Mutating a minibinder against a Chitinophaga sigma-70 factor

The starting design was a 73-residue, three-helix minibinder set against a largely helical surface of an RNA polymerase sigma-70 factor from Chitinophaga. All structures and binding changes described here were computed from predicted interfaces, not measured.

Target: MSDSPSKTLFDRFFAEHNDKIYRFAFKLTADHSRAQEITQQCFIRLWENIEQVRPDQDIFPLLFVYTKNLVIDNSRKLYREKKMLSEAARNQPPEAQEDASPLMMKEYESQLEKVIERMPEQRKAVYLLSRRLGYTHKEIADRLCISPATVKNHLTIALQFIRRELLQYYDMH

Starting binder: DEEALIELEILIALNFFLIDQIKEYKDDPEKAKQYKELLKDVLKQFKRVYKKSGDPSEVIEKLIKKFEEFLNE

Co-folded model of the target and the binder:
Amino acid sequence: MSDSPSKTLFDRFFAEHNDKIYRFAFKLTADHSRAQEITQQCFIRLWENIEQVRPDQDIFPLLFVYTKNLVIDNSRKLYREKKMLSEAARNQPPEAQEDASPLMMKEYESQLEKVIERMPEQRKAVYLLSRRLGYTHKEIADRLCISPATVKNHLTIALQFIRRELLQYYDMH
Amino acid sequence: DEEALIELEILIALNFFLIDQIKEYKDDPEKAKQYKELLKDVLKQFKRVYKKSGDPSEVIEKLIKKFEEFLNE
Repeated sequence: MSDSPSKTLFDRFFAEHNDKIYRFAFKLTADHSRAQEITQQCFIRLWENIEQVRPDQDIFPLLFVYTKNLVIDNSRKLYREKKMLSEAARNQPPEAQEDASPLMMKEYESQLEKVIERMPEQRKAVYLLSRRLGYTHKEIADRLCISPATVKNHLTIALQFIRRELLQYYDMH
Repeated sequence: DEEALIELEILIALNFFLIDQIKEYKDDPEKAKQYKELLKDVLKQFKRVYKKSGDPSEVIEKLIKKFEEFLNE
């Protein structure tokens, strides 16, 4: 109905920060739908606490903490859902099984980390920034103080090495 | 039940983001200080989650050292 001081303050914070929070969540999730949901939940939390916020406060640190926790919670929930679907698939006829299980996902992640550990230090960093965190080659180059061509070379070699080592492990087991 | 790797990857991204923000706002000491406090908190959480994971990683330990060196500049 009428605009309250809290609604006016909230609308200002939303206008100032909504796009930045969305892009931040998208960088972390690489998924439009997840980023949109996380952004909505972030501002719902702000609204729930709006009376505890001073009008002159720089709100970004608070929104950062909300977004960080929401991304982590959303990512854990997604992992659990995929794990439960893998367990449901195990209750199918035997010829439909042996894809994913909680133990196989843990073993896969452990083997991947062991393979990553065997890479030269800079190559490991390039791999993690690119494939786990979604940074572009230019962003990686700037952060590590190397050329974009060097980033591309490291990533190519890292992916070939990981693929070879994991295929070898699972072929033997 | 081992969700630590998901959290560690997210926390790595957050450490790099905050470093970028601190560098971007080097001409605004108050804002840079705010981002430095956030970086301290995120790095503390990163180290705690890594320790709880129980899986040694030279890459993660070197990232921790890099993030700590940045904070001490």

The binder's first helix lay along the target, with E3 near the target's R76 and R80, and I6, I10, L14, F17 and L18 forming a hydrophobic stripe that ran from target Y79 to F24 and F64. The second helix placed Y35, L38 and V42 against target F60, P61 and F64, while Q45 hydrogen-bonded to target K68. All mutations below are in the binder.

Mutant 1. E9T and L18V both fell in the first helix, where E9 had no persistent contact and L18 rested on target F64. Relative to the starting design, the pair weakened the predicted interaction. V18 still reached F64, but the binder shifted. A shorter side chain may cover the ring less well, though two β-branched residues could also have strained the helix.

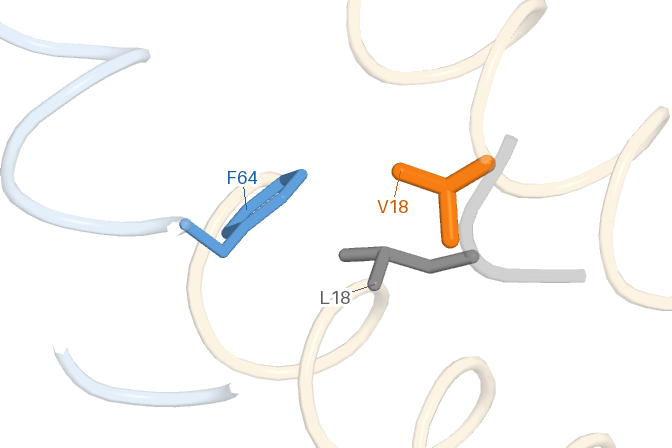
L18V beside target F64, with the old side chain in gray, the new one in orange and the target in blue. Throughout, dashed lines are the polar contacts of just the one model drawn; the description keeps to bonds found in a majority of the models.

Mutant 2. E7Y replaced a first-helix glutamate that lay against target I72. It was predicted to reduce affinity sharply. No reliable pose emerged, so I can only suggest that a bulky, neutral ring fitted poorly between I72 and the nearby R76.

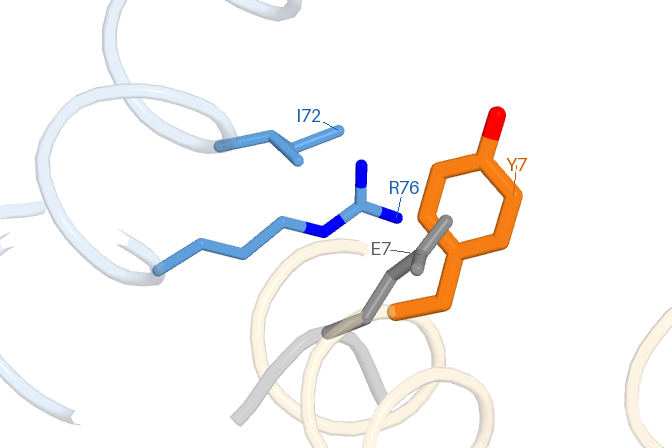
E7Y with target I72 and R76.

Mutant 3. E3Y removed the salt bridges to target R76 and R80, and I6L reshaped a side chain touching target S75 and Y79. With both made, the binder was expected to grip more loosely than the current lead. Its placement was too uncertain to read contacts from. Losing a charge that faced two arginines is a plausible cause, but I6L may have contributed.

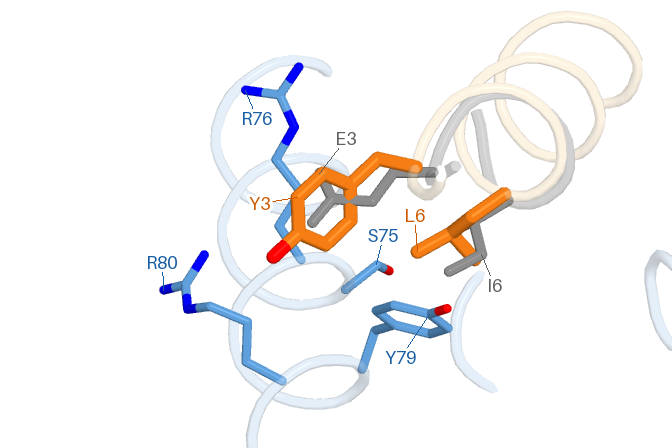
E3Y and I6L with target S75, R76, Y79 and R80.

Mutant 4. L5M changed a first-helix residue with no lasting contact, and E7D shortened the acid beside target I72. Predicted binding was poorer. D7 formed a salt bridge with target R76 but left I72, and in the shifted pose E3 lost its bridge to R76 and its packing on Y79 and R80. The new ion pair apparently did not repay those losses.

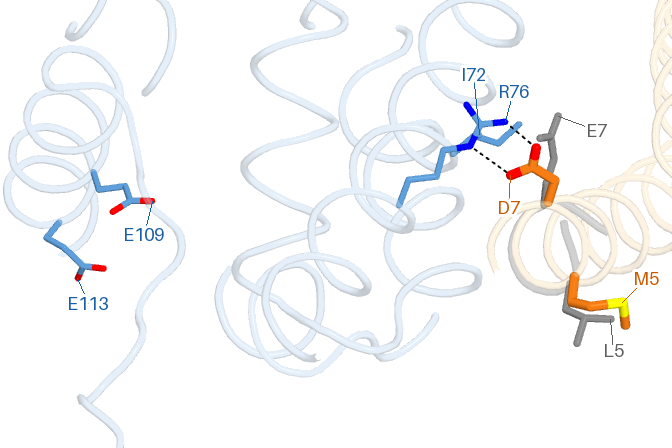
E7D and L5M with target I72, R76, E109 and E113.

Mutant 5. D20R, in the first helix, and K66A, in the third, altered charges at positions that did not regularly touch the target. The pair was binding-neutral in the model. The pose moved, but neither new residue found a steady partner, which probably explains the indifference.

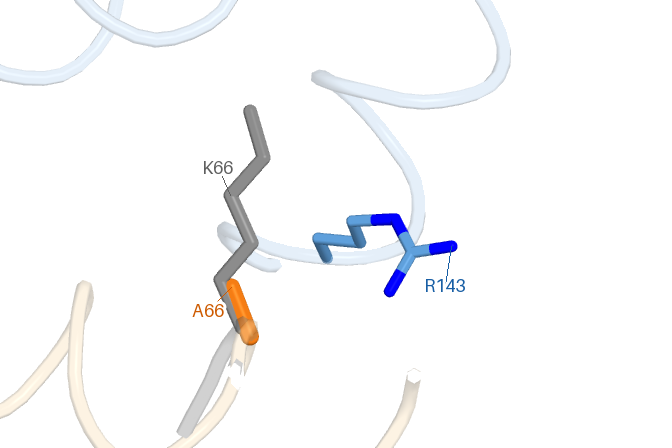
K66A near target R143, with the old binder laid onto the new pose.

Mutant 6. I10V trimmed the residue lying on target V71 and I72, and Y35E replaced the second-helix ring on target F60. Together they yielded a much looser predicted binder, with no dependable pose. Both removed nonpolar surface, and one put a charge beside a phenylalanine, so either could have been responsible.

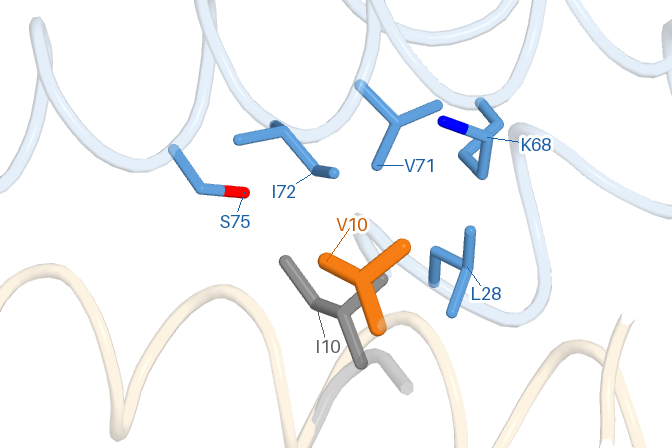
I10V among target L28, K68, V71, I72 and S75.

Mutant 7. D1S changed the N-terminal residue, which had no stable contact. It made the computed interaction neither stronger nor weaker. S1 also stayed free, and although the pose shifted and E3 lost its bridge to target R76, that bridge seemed dispensable here.

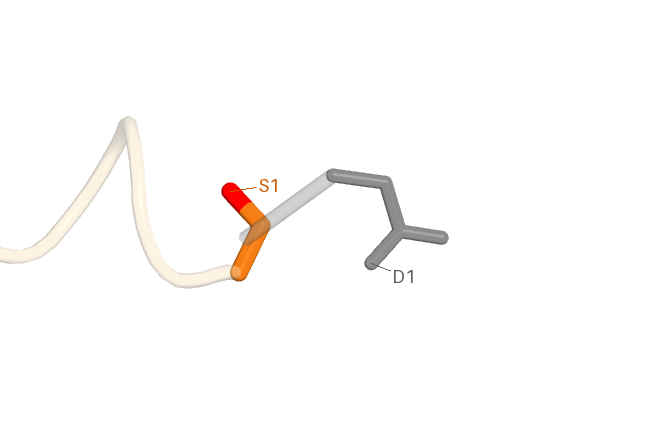
D1S, with the old binder laid onto the new pose and no target residue close enough to draw.

Mutant 8. L18F enlarged the side chain on target F64, while K62M changed a third-helix residue outside the interface. The prediction was strongly affinity-reducing, and the binder could not be placed with confidence. Crowding at F64 is my guess. Along with mutant 1, this hinted that leucine was about the right size, though neither mutation at position 18 was tested alone.

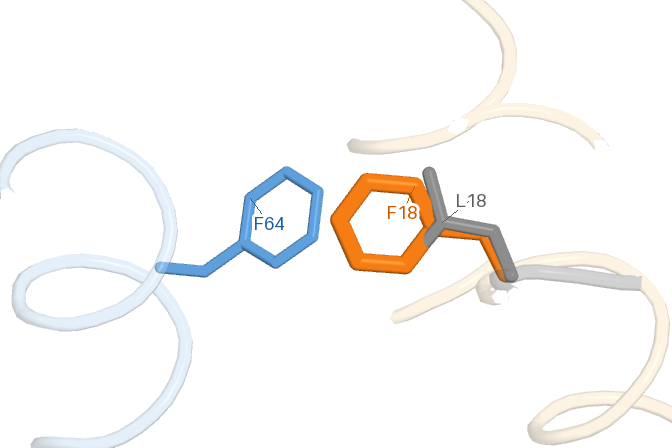
L18F beside target F64, with the mutant laid onto the earlier design's pose.

Mutant 9. A13K and F16E put charges into the first helix, where A13 grazed target L28 and F16 had no steady partner. The binder was now predicted to grip more tightly, and this became the current lead. K13 still only brushed L28, and E16 stayed free. The pose shifted, bringing binder F17 onto target K27, and target R76 now paired with E7 instead of E3. The gain was probably indirect, perhaps from exchanging an unused hydrophobe for a helix-stabilizing charge pair.

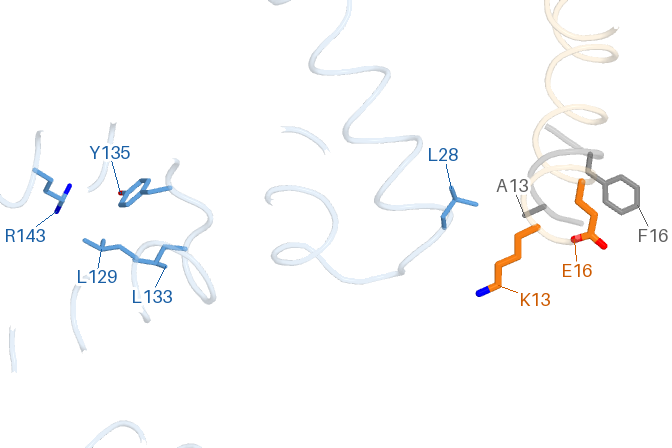
F16E and A13K with target L28, L129, L133, Y135 and R143.

Mutant 10. On that new lead, E2K reversed a charge that hydrogen-bonded to target Y79, and E7Q neutralized the acid touching target I72 and pairing with R76. Binding was expected to be poorer. Both new residues still packed against the target, but the hydrogen bond and salt bridge were gone, and F17 left K27. E3 recovered its bridge to R76, which apparently did not compensate for making the binder more positive opposite a basic patch.

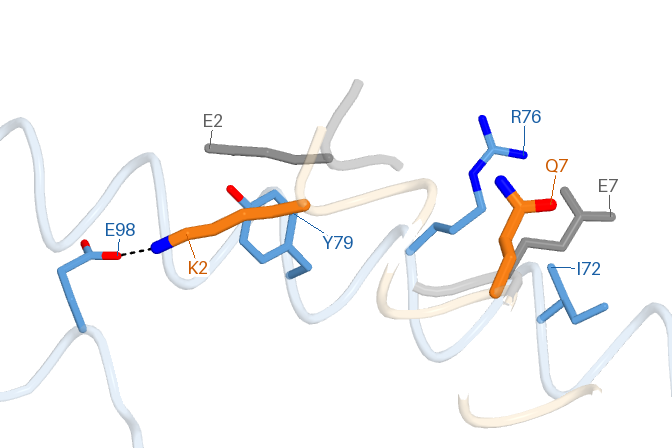
E7Q and E2K with target I72, R76, Y79 and E98.

Mutant 11. L38F enlarged the second-helix residue seated on target F60, P61 and F64. It was a predicted gain for binding and was carried forward with A13K and F16E. F38 kept the same three partners, while the pose adjusted and binder F17 came off F64. The ring likely filled this aromatic and proline surface better than leucine had.

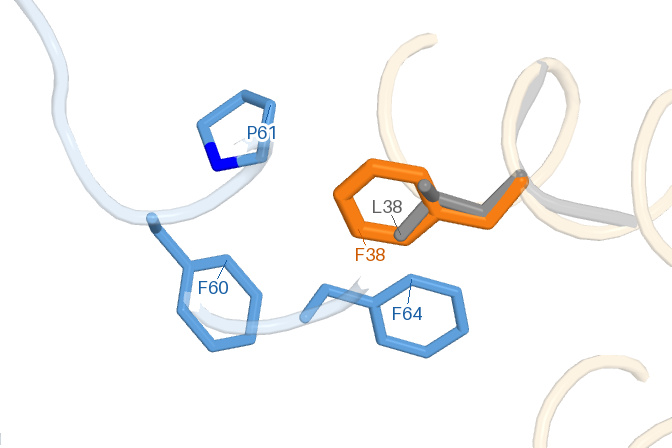
L38F against target F60, P61 and F64, with the old binder laid onto the new pose.

Mutant 12. E7L removed the acid contacting target I72 and R76, and V49L enlarged a residue without a steady contact in the second helix. The result was a far looser binder in the model. L7 touched R76 but could not pair with its charge, and it lost I72, while I6 left target S75. New contacts from E3 to R76 and K13 to L28 did not rescue it. Position 7 seemed to need both the charge and the reach of glutamate.

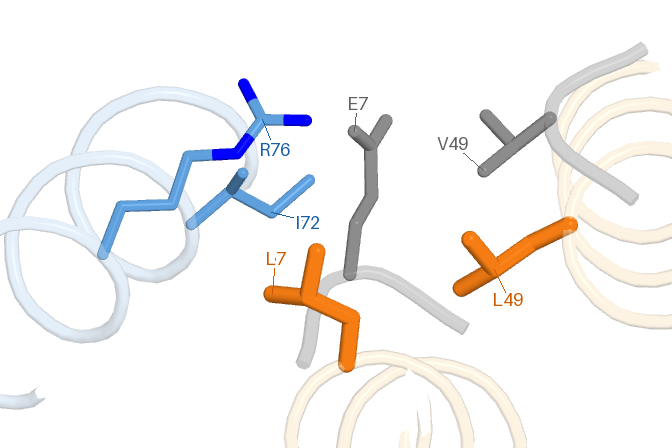
E7L and V49L with target I72 and R76.

Mutant 13. V42M lengthened a second-helix residue on target F64, and its neighbor Q45L removed the hydrogen bond to target K68. The predicted interaction was much weaker than the current lead's. M42 reached both F64 and K68, but L45 scarcely met the lysine, and target L28 traded binder L14 for K13. Depriving K68 of its polar partner probably hurt, although crowding by methionine could not be excluded.

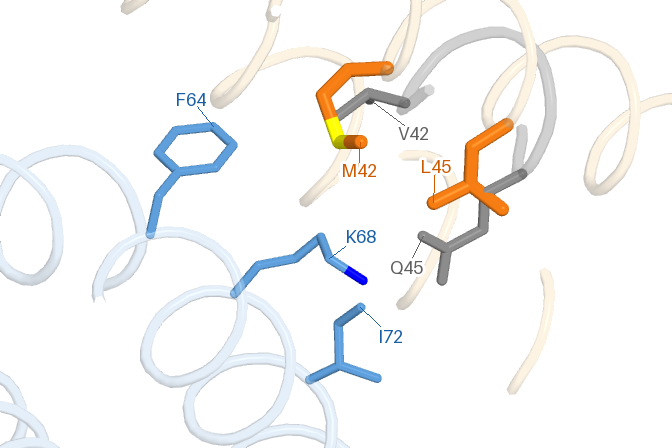
V42M and Q45L with target F64, K68 and I72.

Mutant 14. E3D shortened the acid paired with target R80, and L11V shortened a first-helix residue that just reached target I72. The pair was computed to lower affinity markedly. Yet D3 kept the R80 bridge and added packing and a backbone hydrogen bond with R76, which I6 now touched too. Only V11's slight contact disappeared, so the contacts did not explain a loss this large.

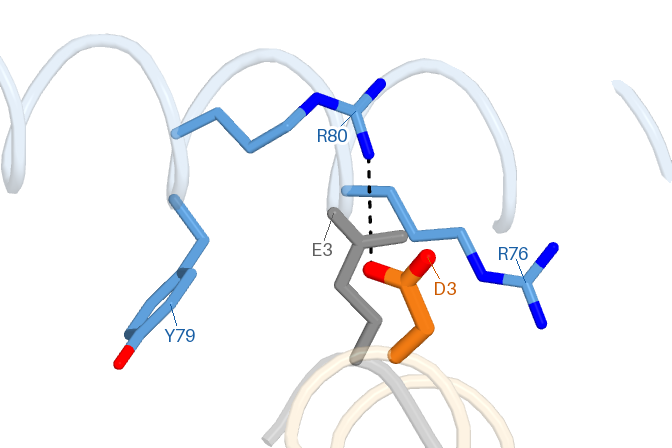
E3D with target R76, Y79 and R80.

Mutant 15. E3M, made alone, replaced the same glutamate at target R80. The modelled grip was looser than the current lead's. M3 spread across target R76, Y79 and R80, but in this background the added packing seemed not to cover the cost of the salt bridge.

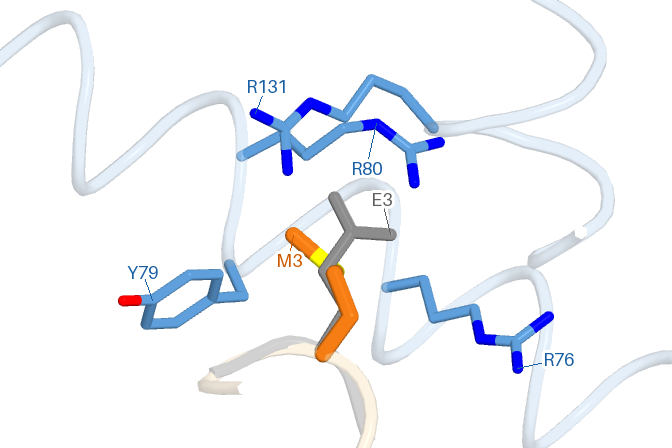
E3M with target R76, Y79, R80 and R131, with the old binder laid onto the new pose.

Mutant 16. E3M was made again, this time with L14I at the first-helix position touching target F24, L28, F64 and K68. Predicted binding was better, and this became the current lead. M3 packed as in mutant 15, I14 kept only L28 and K68, and binder V42 gained contact with K68. Since E3M alone had been a loss, L14I made the difference, at least alongside methionine. Its branched shape may have let both helices settle around K68 despite its having fewer partners.

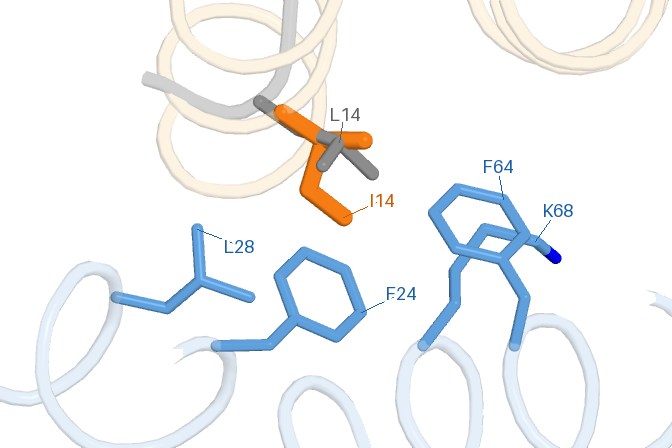
L14I with target F24, L28, F64 and K68.

Mutant 16 was the best design overall, carrying E3M, A13K, L14I, F16E and L38F. Its interface was modelled with confidence, and its predicted binding was far better than the starting design's.

Final binder: DEMALIELEILIKINEFLIDQIKEYKDDPEKAKQYKEFLKDVLKQFKRVYKKSGDPSEVIEKLIKKFEEFLNE

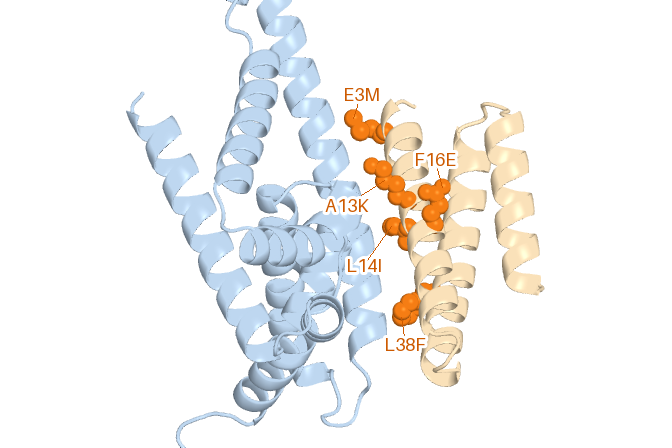
The final complex, with the target in pale blue, the binder in pale orange and the side chains that differ from the start as orange spheres.

For this target, the predictions favored a closely fitted hydrophobic stripe with polar partners for the basic residues along it. On the binder, that meant I6 against target S75 and Y79, I10 on V71 and I72, I14 on L28 and K68, F17 on F24 and K27, and L18 and V42 on F64. The target's F60, P61 and F64 patch favored an aromatic at binder position 38, with Y35 alongside. Binder E7 paired with target R76 and outperformed every replacement tried, while E2 engaged Y79 and K83, Q45 bonded to K68, and Q34 to D58. Methionine at position 3 was favored only in company with I14, and the charged K13 and E16 helped as a pair at the margin.

The predictions argued against removing the acids at positions 2 and 7, shrinking I10, charging Y35, resizing L18 or making Q45 nonpolar, though most of those warnings came from double mutants. Extra contacts alone were no guarantee of better predicted binding.